# Nanobody edits on the sheet face and N-terminal segment of SepF

The binder covered a patch of SepF, the cell division inhibitor from Lentzea flaviverrucosa, where an N-terminal loop lay beside a β-sheet. The loop presented methionine and leucine among polar and charged residues, and the sheet presented aliphatic side chains bordered by aspartates. All structures here were modelled, and every effect on binding is a prediction rather than a measurement.

Target sequence: MRLDDTAKFQPTAYRDLRSLGETYRDGQPVLLDLTDTSDADAKRFVDVSAGLVFHARGSMDKVSSRVFILTPPLKNPKQRDLG

Starting binder, a 126-residue nanobody (VHH): QVQLQESGGGLVQAGGSLTLSCAVSGLLSRILSIGWFRQAPGKEREFVAAIIPVIGPTYYTDSVKGRFTISRDNAKNTVFLQMNSLKPEDTAVYYCAARLFSPGFNTRDPSKYAYWGQGTQVTVSS

Here is the predicted structure of the unmutated complex.
Amino acid sequence: MRLDDTAKFQPTAYRDLRSLGETYRDGQPVLLDLTDTSDADAKRFVDVSAGLVFHARGSMDKVSSRVFILTPPLKNPKQRDLG
Amino acid sequence: QVQLQESGGGLVQAGGSLTLSCAVSGLLSRILSIGWFRQAPGKEREFVAAIIPVIGPTYYTDSVKGRFTISRDNAKNTVFLQMNSLKPEDTAVYYCAARLFSPGFNTRDPSKYAYWGQGTQVTVSS
């Protein structure tokens, strides 16, 4: 186990966003790294990620121009209080 | 679930240097940031520096910018605080702390840090 074992996603295609969404839905943080992504793809990946975070009532924080942290919600969101 | 152990404190003359180390163990994949905080006698604990280990961004309080450098060695699960040009005002107990996932991105707020080390004393003589 290493300090950099947090899920970091460097998507190159839309299919990579499915794995990001599954990791995020399972309550794990996601570091979205778009530094090697084209401008057009980066904007689309950010928009999809923002929608995912908005739907889940989590948070998305910009760390730099091409790097984002997606944080899952705390356990007290309404859909999670049954657990 | 996360354990932190500081080392490297001691007595140093003003203008000198020290390197603090923070060994981190436990559930490392849940750590968002590692921060250094310090507390002088009679004062509140204050933010010094923080790092997001997976991607490397660093944050500093204004009074240490240009003198202190936070860094990490992810393979050794260790975070460092290099302290140069030390001043008597830097005298304090230094703590490393780990922040896990929580809403809102604020690396400087000690209330966001769930796990804390025992602290290491740094004393800067004039």

Residues are numbered sequentially along each chain, not by an antibody scheme. Each round edited the baseline, meaning the best design up to that point.

## The binder loops around the patch

In round 1, Pro103His probably left the binder holding the target less tightly, according to the prediction. Pro103, in CDR3, had rested against the target's Leu74. The variant could not be placed reliably, so the histidine's contacts were unknown. Proline offers a nonpolar ring and restrains the backbone, and losing either property may have mattered. The edit was dropped.

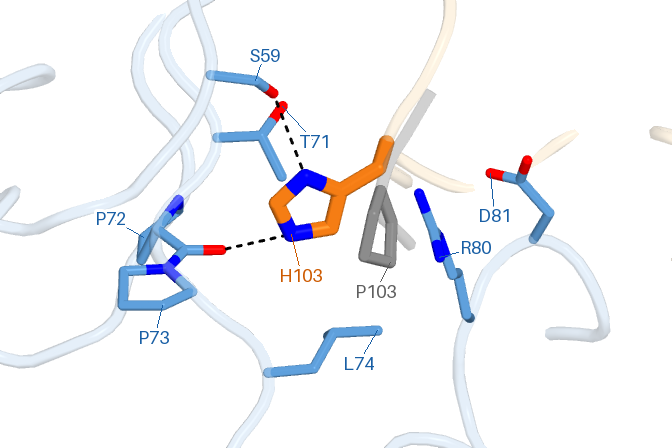
Pro103His near target Ser59, Thr71, Leu74 and Arg80, with the old side chain in gray, the new one in orange and target residues in blue. Here and below, any dashes link polar atoms that lie close in one sampled model; a bond that most other predictions lack is treated as absent in the text.

With Ser29Val in round 2, predicted binding held steady. Ser29, in CDR1, had made a backbone hydrogen bond to the target's Thr6. Such a bond need not depend on the side chain, which might explain the tolerance, but the variant had no dependable pose to confirm this. Serine stayed.

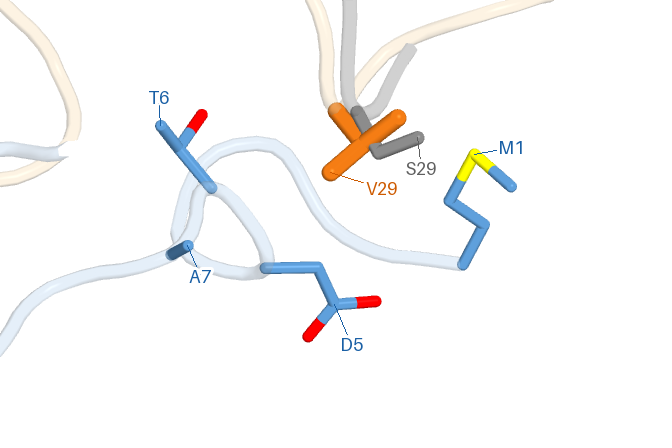
Ser29Val near target Met1, Asp5, Thr6 and Ala7.

In round 3, the Leu32Arg/Phe105His substitutions reduced predicted affinity. Leu32 in CDR1 and Phe105 in CDR3 had both packed against the target's Ile69, with Phe105 also touching Asp61. The new pose was uncertain. Charged or polar groups plausibly made poor neighbours for an isoleucine, although the two edits could not be judged separately. Neither was kept.

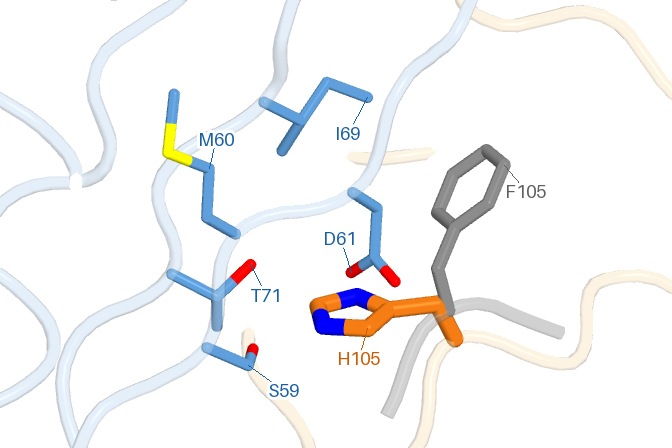
Phe105His, with the variant laid onto the earlier design's pose, near target Ser59, Asp61, Ile69 and Thr71.

Tyr59Phe, in round 4, appeared to have no effect on modelled binding. This CDR2 tyrosine had only grazed the target's Val63, so its hydroxyl probably contributed little. The phenylalanine's contacts were unresolved, and the baseline remained.

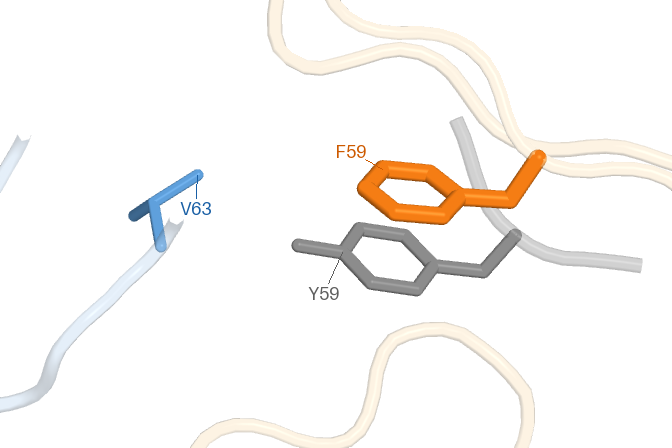
Tyr59Phe beside target Val63.

When Ser29Asp went into the binder in round 5, predicted affinity fell. No trustworthy pose showed what became of the backbone bond to the target's Thr6. Since valine had been tolerated here, charge was a likelier cause than loss of the hydroxyl: aspartate could have been repelled by the target's nearby Asp5. The edit was discarded.

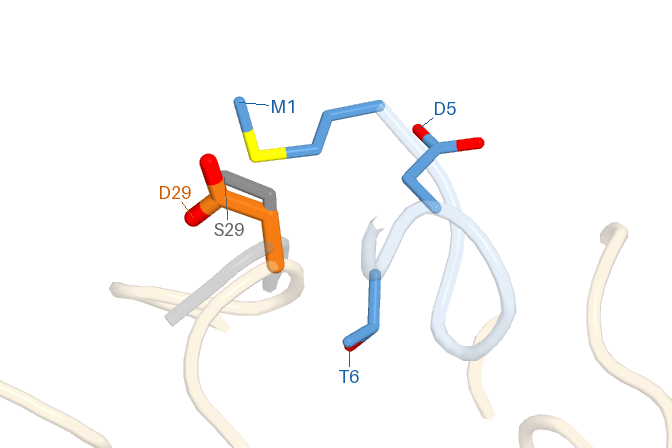
Ser29Asp near target Met1, Asp5 and Thr6.

With Leu32Ile/Phe105Tyr in round 6, the binder was expected to bind less tightly. These edits changed the same two neighbours of the target's Ile69 more conservatively, and the variant's placement was again unclear. A tyrosine hydroxyl might have sat badly near the target's Asp61, or isoleucine's branching might have altered the packing. Both original residues were retained.

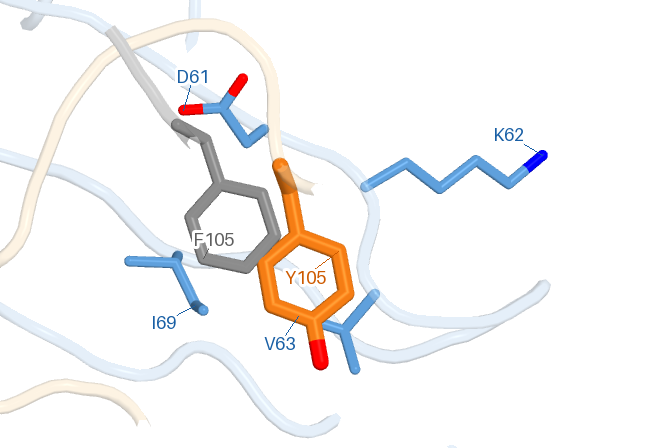
Phe105Tyr near target Asp61, Lys62, Val63 and Ile69.

In round 7, Phe101Tyr probably left modelled binding just as tight. Phe101, in CDR3, had lain against the target's Pro29. Aromatic rings pair well with proline, and tyrosine may have preserved that contact, though its pose was too uncertain to tell. The starting design remained the baseline.

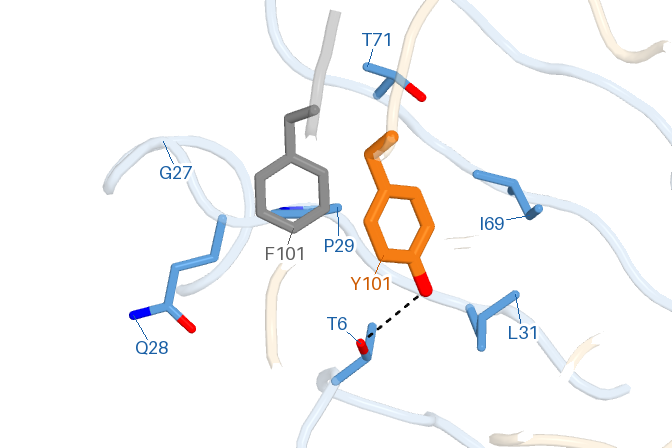
Phe101Tyr near target Thr6, Pro29, Leu31 and Ile69.

## The aliphatic face of the sheet

With Pro57Ile in round 8, predicted binding improved. Pro57, in CDR2, had made no consistent contact, whereas isoleucine brushed the target's Val63 and Ser64. So light a touch hardly explained the gain, and removing proline's backbone constraint may also have helped the loop settle. This design became the baseline.

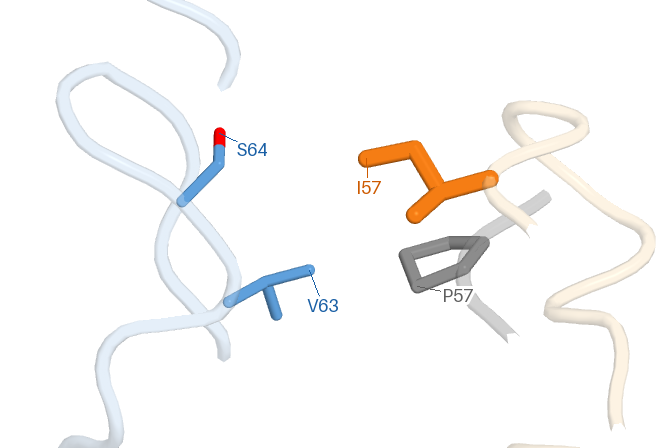
Pro57Ile beside target Val63 and Ser64.

The Val54Ile substitution in round 9 was neutral with respect to predicted affinity. In the baseline, this CDR2 valine had packed against the target's Asp4 and Thr6. The longer isoleucine also reached Lys8 and Leu31, but the wider contact brought no clear benefit. The edit was not adopted in this round.

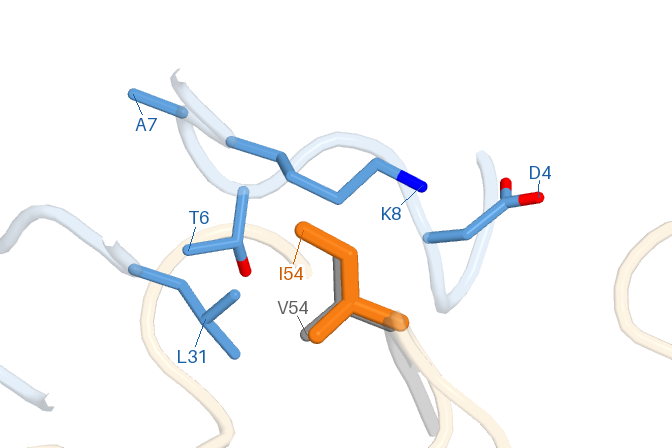
Val54Ile among target Asp4, Thr6, Lys8 and Leu31.

Leu32Val, in round 10, appeared to leave computed binding unchanged. Valine packed against the target's Ile69 as leucine had, so a smaller aliphatic residue seemed sufficient. Its tolerance hinted that Phe105 had been the more sensitive position in rounds 3 and 6, though different residues had occupied position 32 there. Leucine stayed.

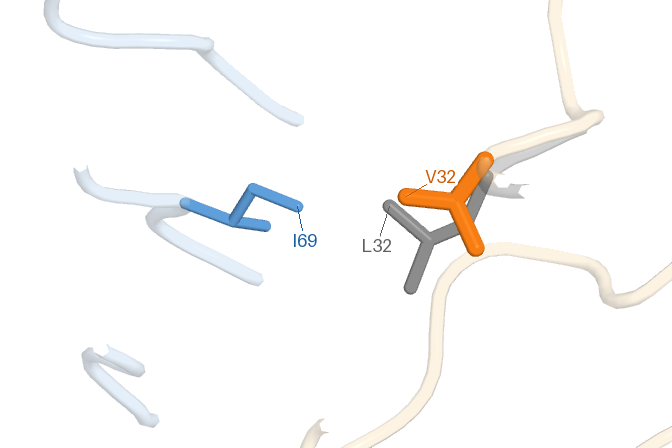
Leu32Val against target Ile69.

When Ile52Leu/Val54Ile went into CDR2 in round 11, predicted affinity rose. Leu52 kept the contact that isoleucine had made with the target's Val63. Ile54 lay against Thr6, Lys8 and Leu31, whereas valine had touched Asp4 and Thr6. Elsewhere, the binder's Phe105 lost contact with the target's Asp61.

Val54Ile alone had been neutral on the same baseline, so the gain seemed to require Ile52Leu, either by itself or in partnership. Leucine branches farther from the backbone and may have fitted the valine better. Both edits were carried forward.

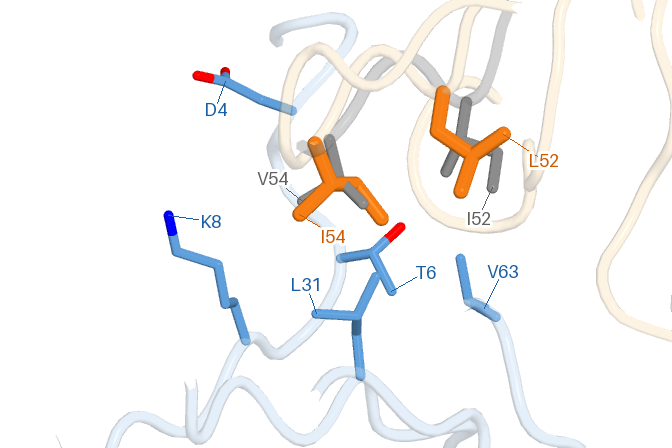
Ile52Leu/Val54Ile with target Asp4, Thr6, Lys8, Leu31 and Val63.

## CDR1 and the target's N terminus

With Leu28Met in round 12, the binder was expected to bind just as tightly. Methionine covered the target's Met1, Arg2 and Leu3 as leucine had, and the binder's Leu27 gained contact with Met1. One flexible nonpolar side chain apparently stood in for another, and the baseline was unchanged.

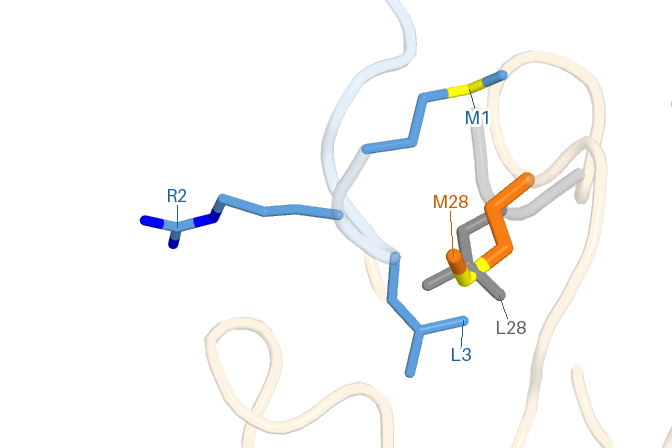
Leu28Met against target Met1, Arg2 and Leu3.

In round 13, Leu28Asn/Pro110Glu probably left the binder holding the target more tightly, judging by the models. Asn28 only skimmed the target's Met1, while the binder's Leu27 took over the packing against Met1, Arg2 and Leu3. Position 110, in CDR3, had no stable target contact before or after. The binder also lost hydrogen bonds from Ser29 to the target's Thr6 and from Arg30 to the backbone of its Gly27, along with Asn74's packing on its Leu3.

CDR1 seemed to have rearranged, perhaps because a polar residue at 28 let the neighbouring leucine face the target. Glu110 could also have acted indirectly, so neither edit could take sole credit. The pair entered the baseline.

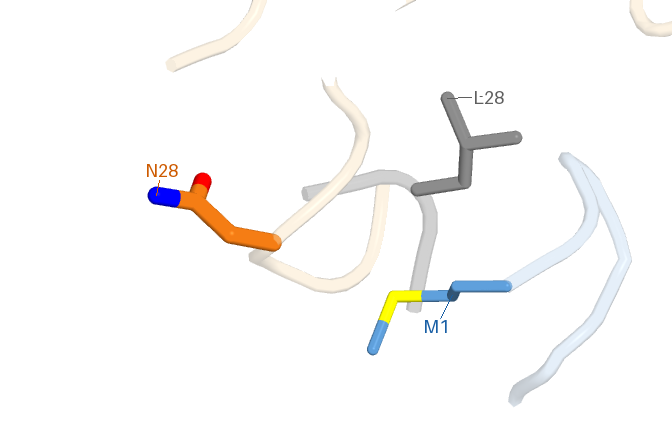
Leu28Asn beside target Met1, with the old binder laid onto the new pose.

With Ile34Val in round 14, predicted binding held steady. Ile34, in CDR1, had packed against the target's Leu3, which the shorter valine scarcely reached. The binder's Leu27 also lost contact with the target's Arg2. Other binder residues around Leu3 may have made up for the smaller side chain. Isoleucine was retained.

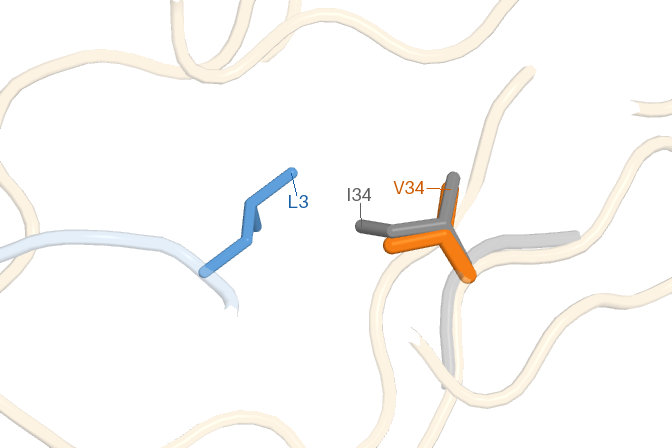
Ile34Val beside target Leu3.

## The tip of CDR2

In round 15, the Ile55Val/Thr107Tyr substitutions sharply reduced predicted affinity. Ile55 had spanned the target's Leu31, Asp33 and Val67, but valine reached only Leu31. Firmer packing of the binder's Ile57 against the target's Val63 did not offset this. Position 107, in CDR3, made no lasting target contact in either form, so any part it played was unexplained. Both edits were dropped.

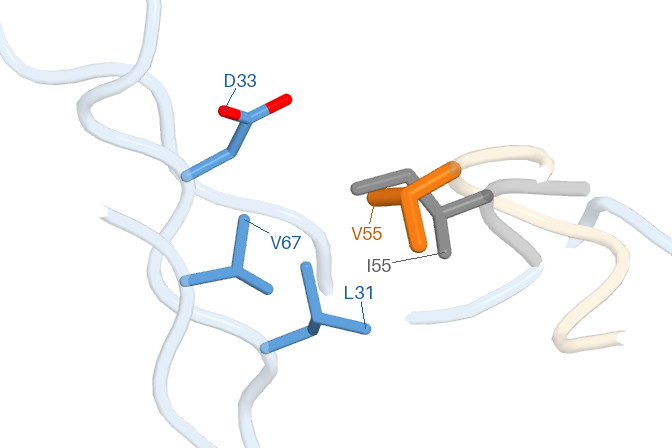
Ile55Val near target Leu31, Asp33 and Val67.

Ile55Val/Asp109Asn, in round 16, appeared to impair modelled binding. Valine again kept the target's Leu31 while losing Asp33 and Val67, and CDR3 position 109 remained without a steady contact. The binder's Phe105 gained a backbone hydrogen bond to the target's Asp61, evidently too little to compensate. The baseline stood.

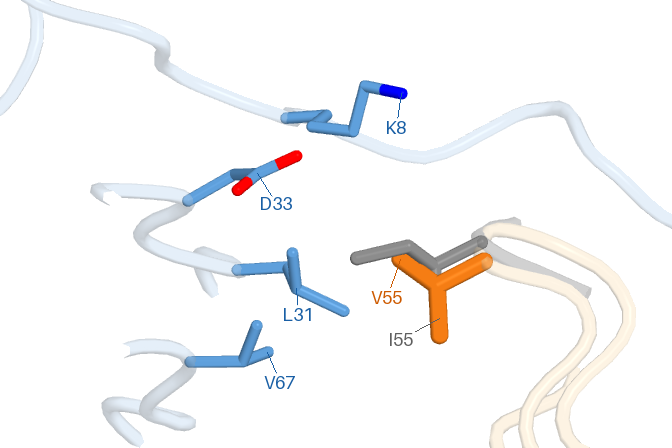
Ile55Val with target Lys8, Leu31, Asp33 and Val67.

When Ile55Val/Ser111Gly went into the binder in round 17, predicted affinity fell. Val55 showed the same shortened reach, and CDR3 position 111 engaged the target in neither form. Ile55Val was never tried alone, but its recurrence with different partners suggested that isoleucine's extra carbon was needed to bridge the target's Leu31 and Val67. The larger drop in round 15 may have included a cost from Thr107Tyr. These edits were also discarded.

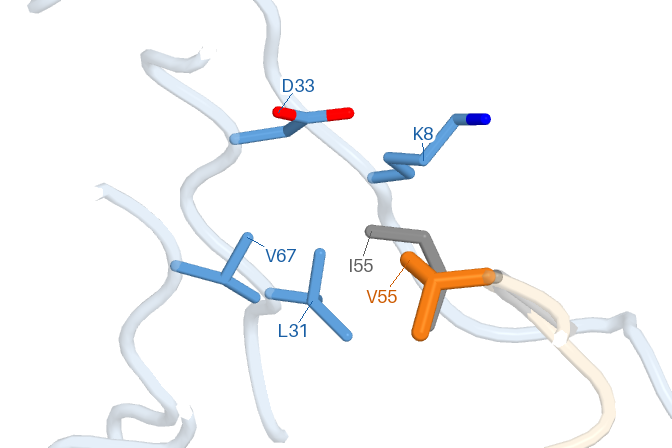
Ile55Val beside target Lys8, Leu31, Asp33 and Val67.

## What the SepF surface favored

The best design came from round 13 and carried Leu28Asn/Ile52Leu/Val54Ile/Pro57Ile/Pro110Glu. It was predicted to bind far better than the starting nanobody, with moderate confidence in its modelled interface.

Final sequence: QVQLQESGGGLVQAGGSLTLSCAVSGLNSRILSIGWFRQAPGKEREFVAAILPIIGITYYTDSVKGRFTISRDNAKNTVFLQMNSLKPEDTAVYYCAARLFSPGFNTRDESKYAYWGQGTQVTVSS

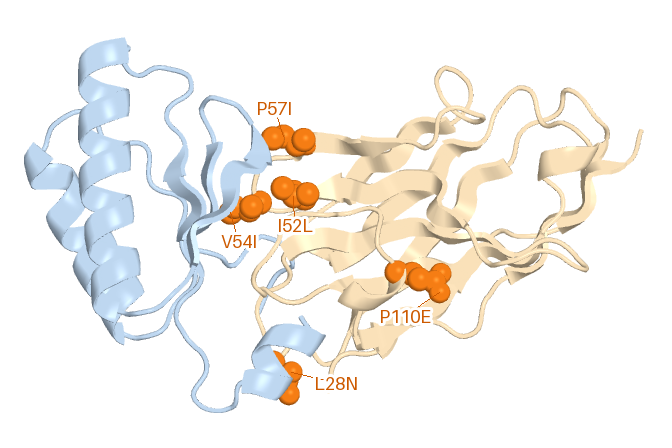
The whole final complex, with the target in pale blue, the binder in pale orange and side chains that differ from the start as orange spheres.

On the sheet, the predictions favored aliphatic CDR2 residues of suitable length and shape. Ile55 spanned the target's Leu31 and Val67, Leu52 met Val63, and Ile54 linked Leu31 to the N-terminal loop. Isoleucine was preferred to proline at binder position 57. The target's Ile69 was covered by the binder's Leu32, Phe101 and Phe105, with valine acceptable at 32 and tyrosine at 101.

At the N terminus, the models favored nonpolar cover for the target's Leu3, supplied by the binder's Val24, Leu27, Ile31, Ile34 and Pro53. With Leu27 in that role, position 28 could be polar. The binder's Arg30, Asn74 and Asn77 added hydrogen bonds to the target's Asp5 backbone and Gln28, its Asp4, and its Met1 and Leu3 backbone, respectively, though these positions were never edited.

The predictions argued against aspartate at binder position 29 and histidine in place of Pro103. On the evidence of paired edits only, they also disfavored shortening Ile55 and adding charged or polar groups at positions 32 and 105, next to the target's Ile69.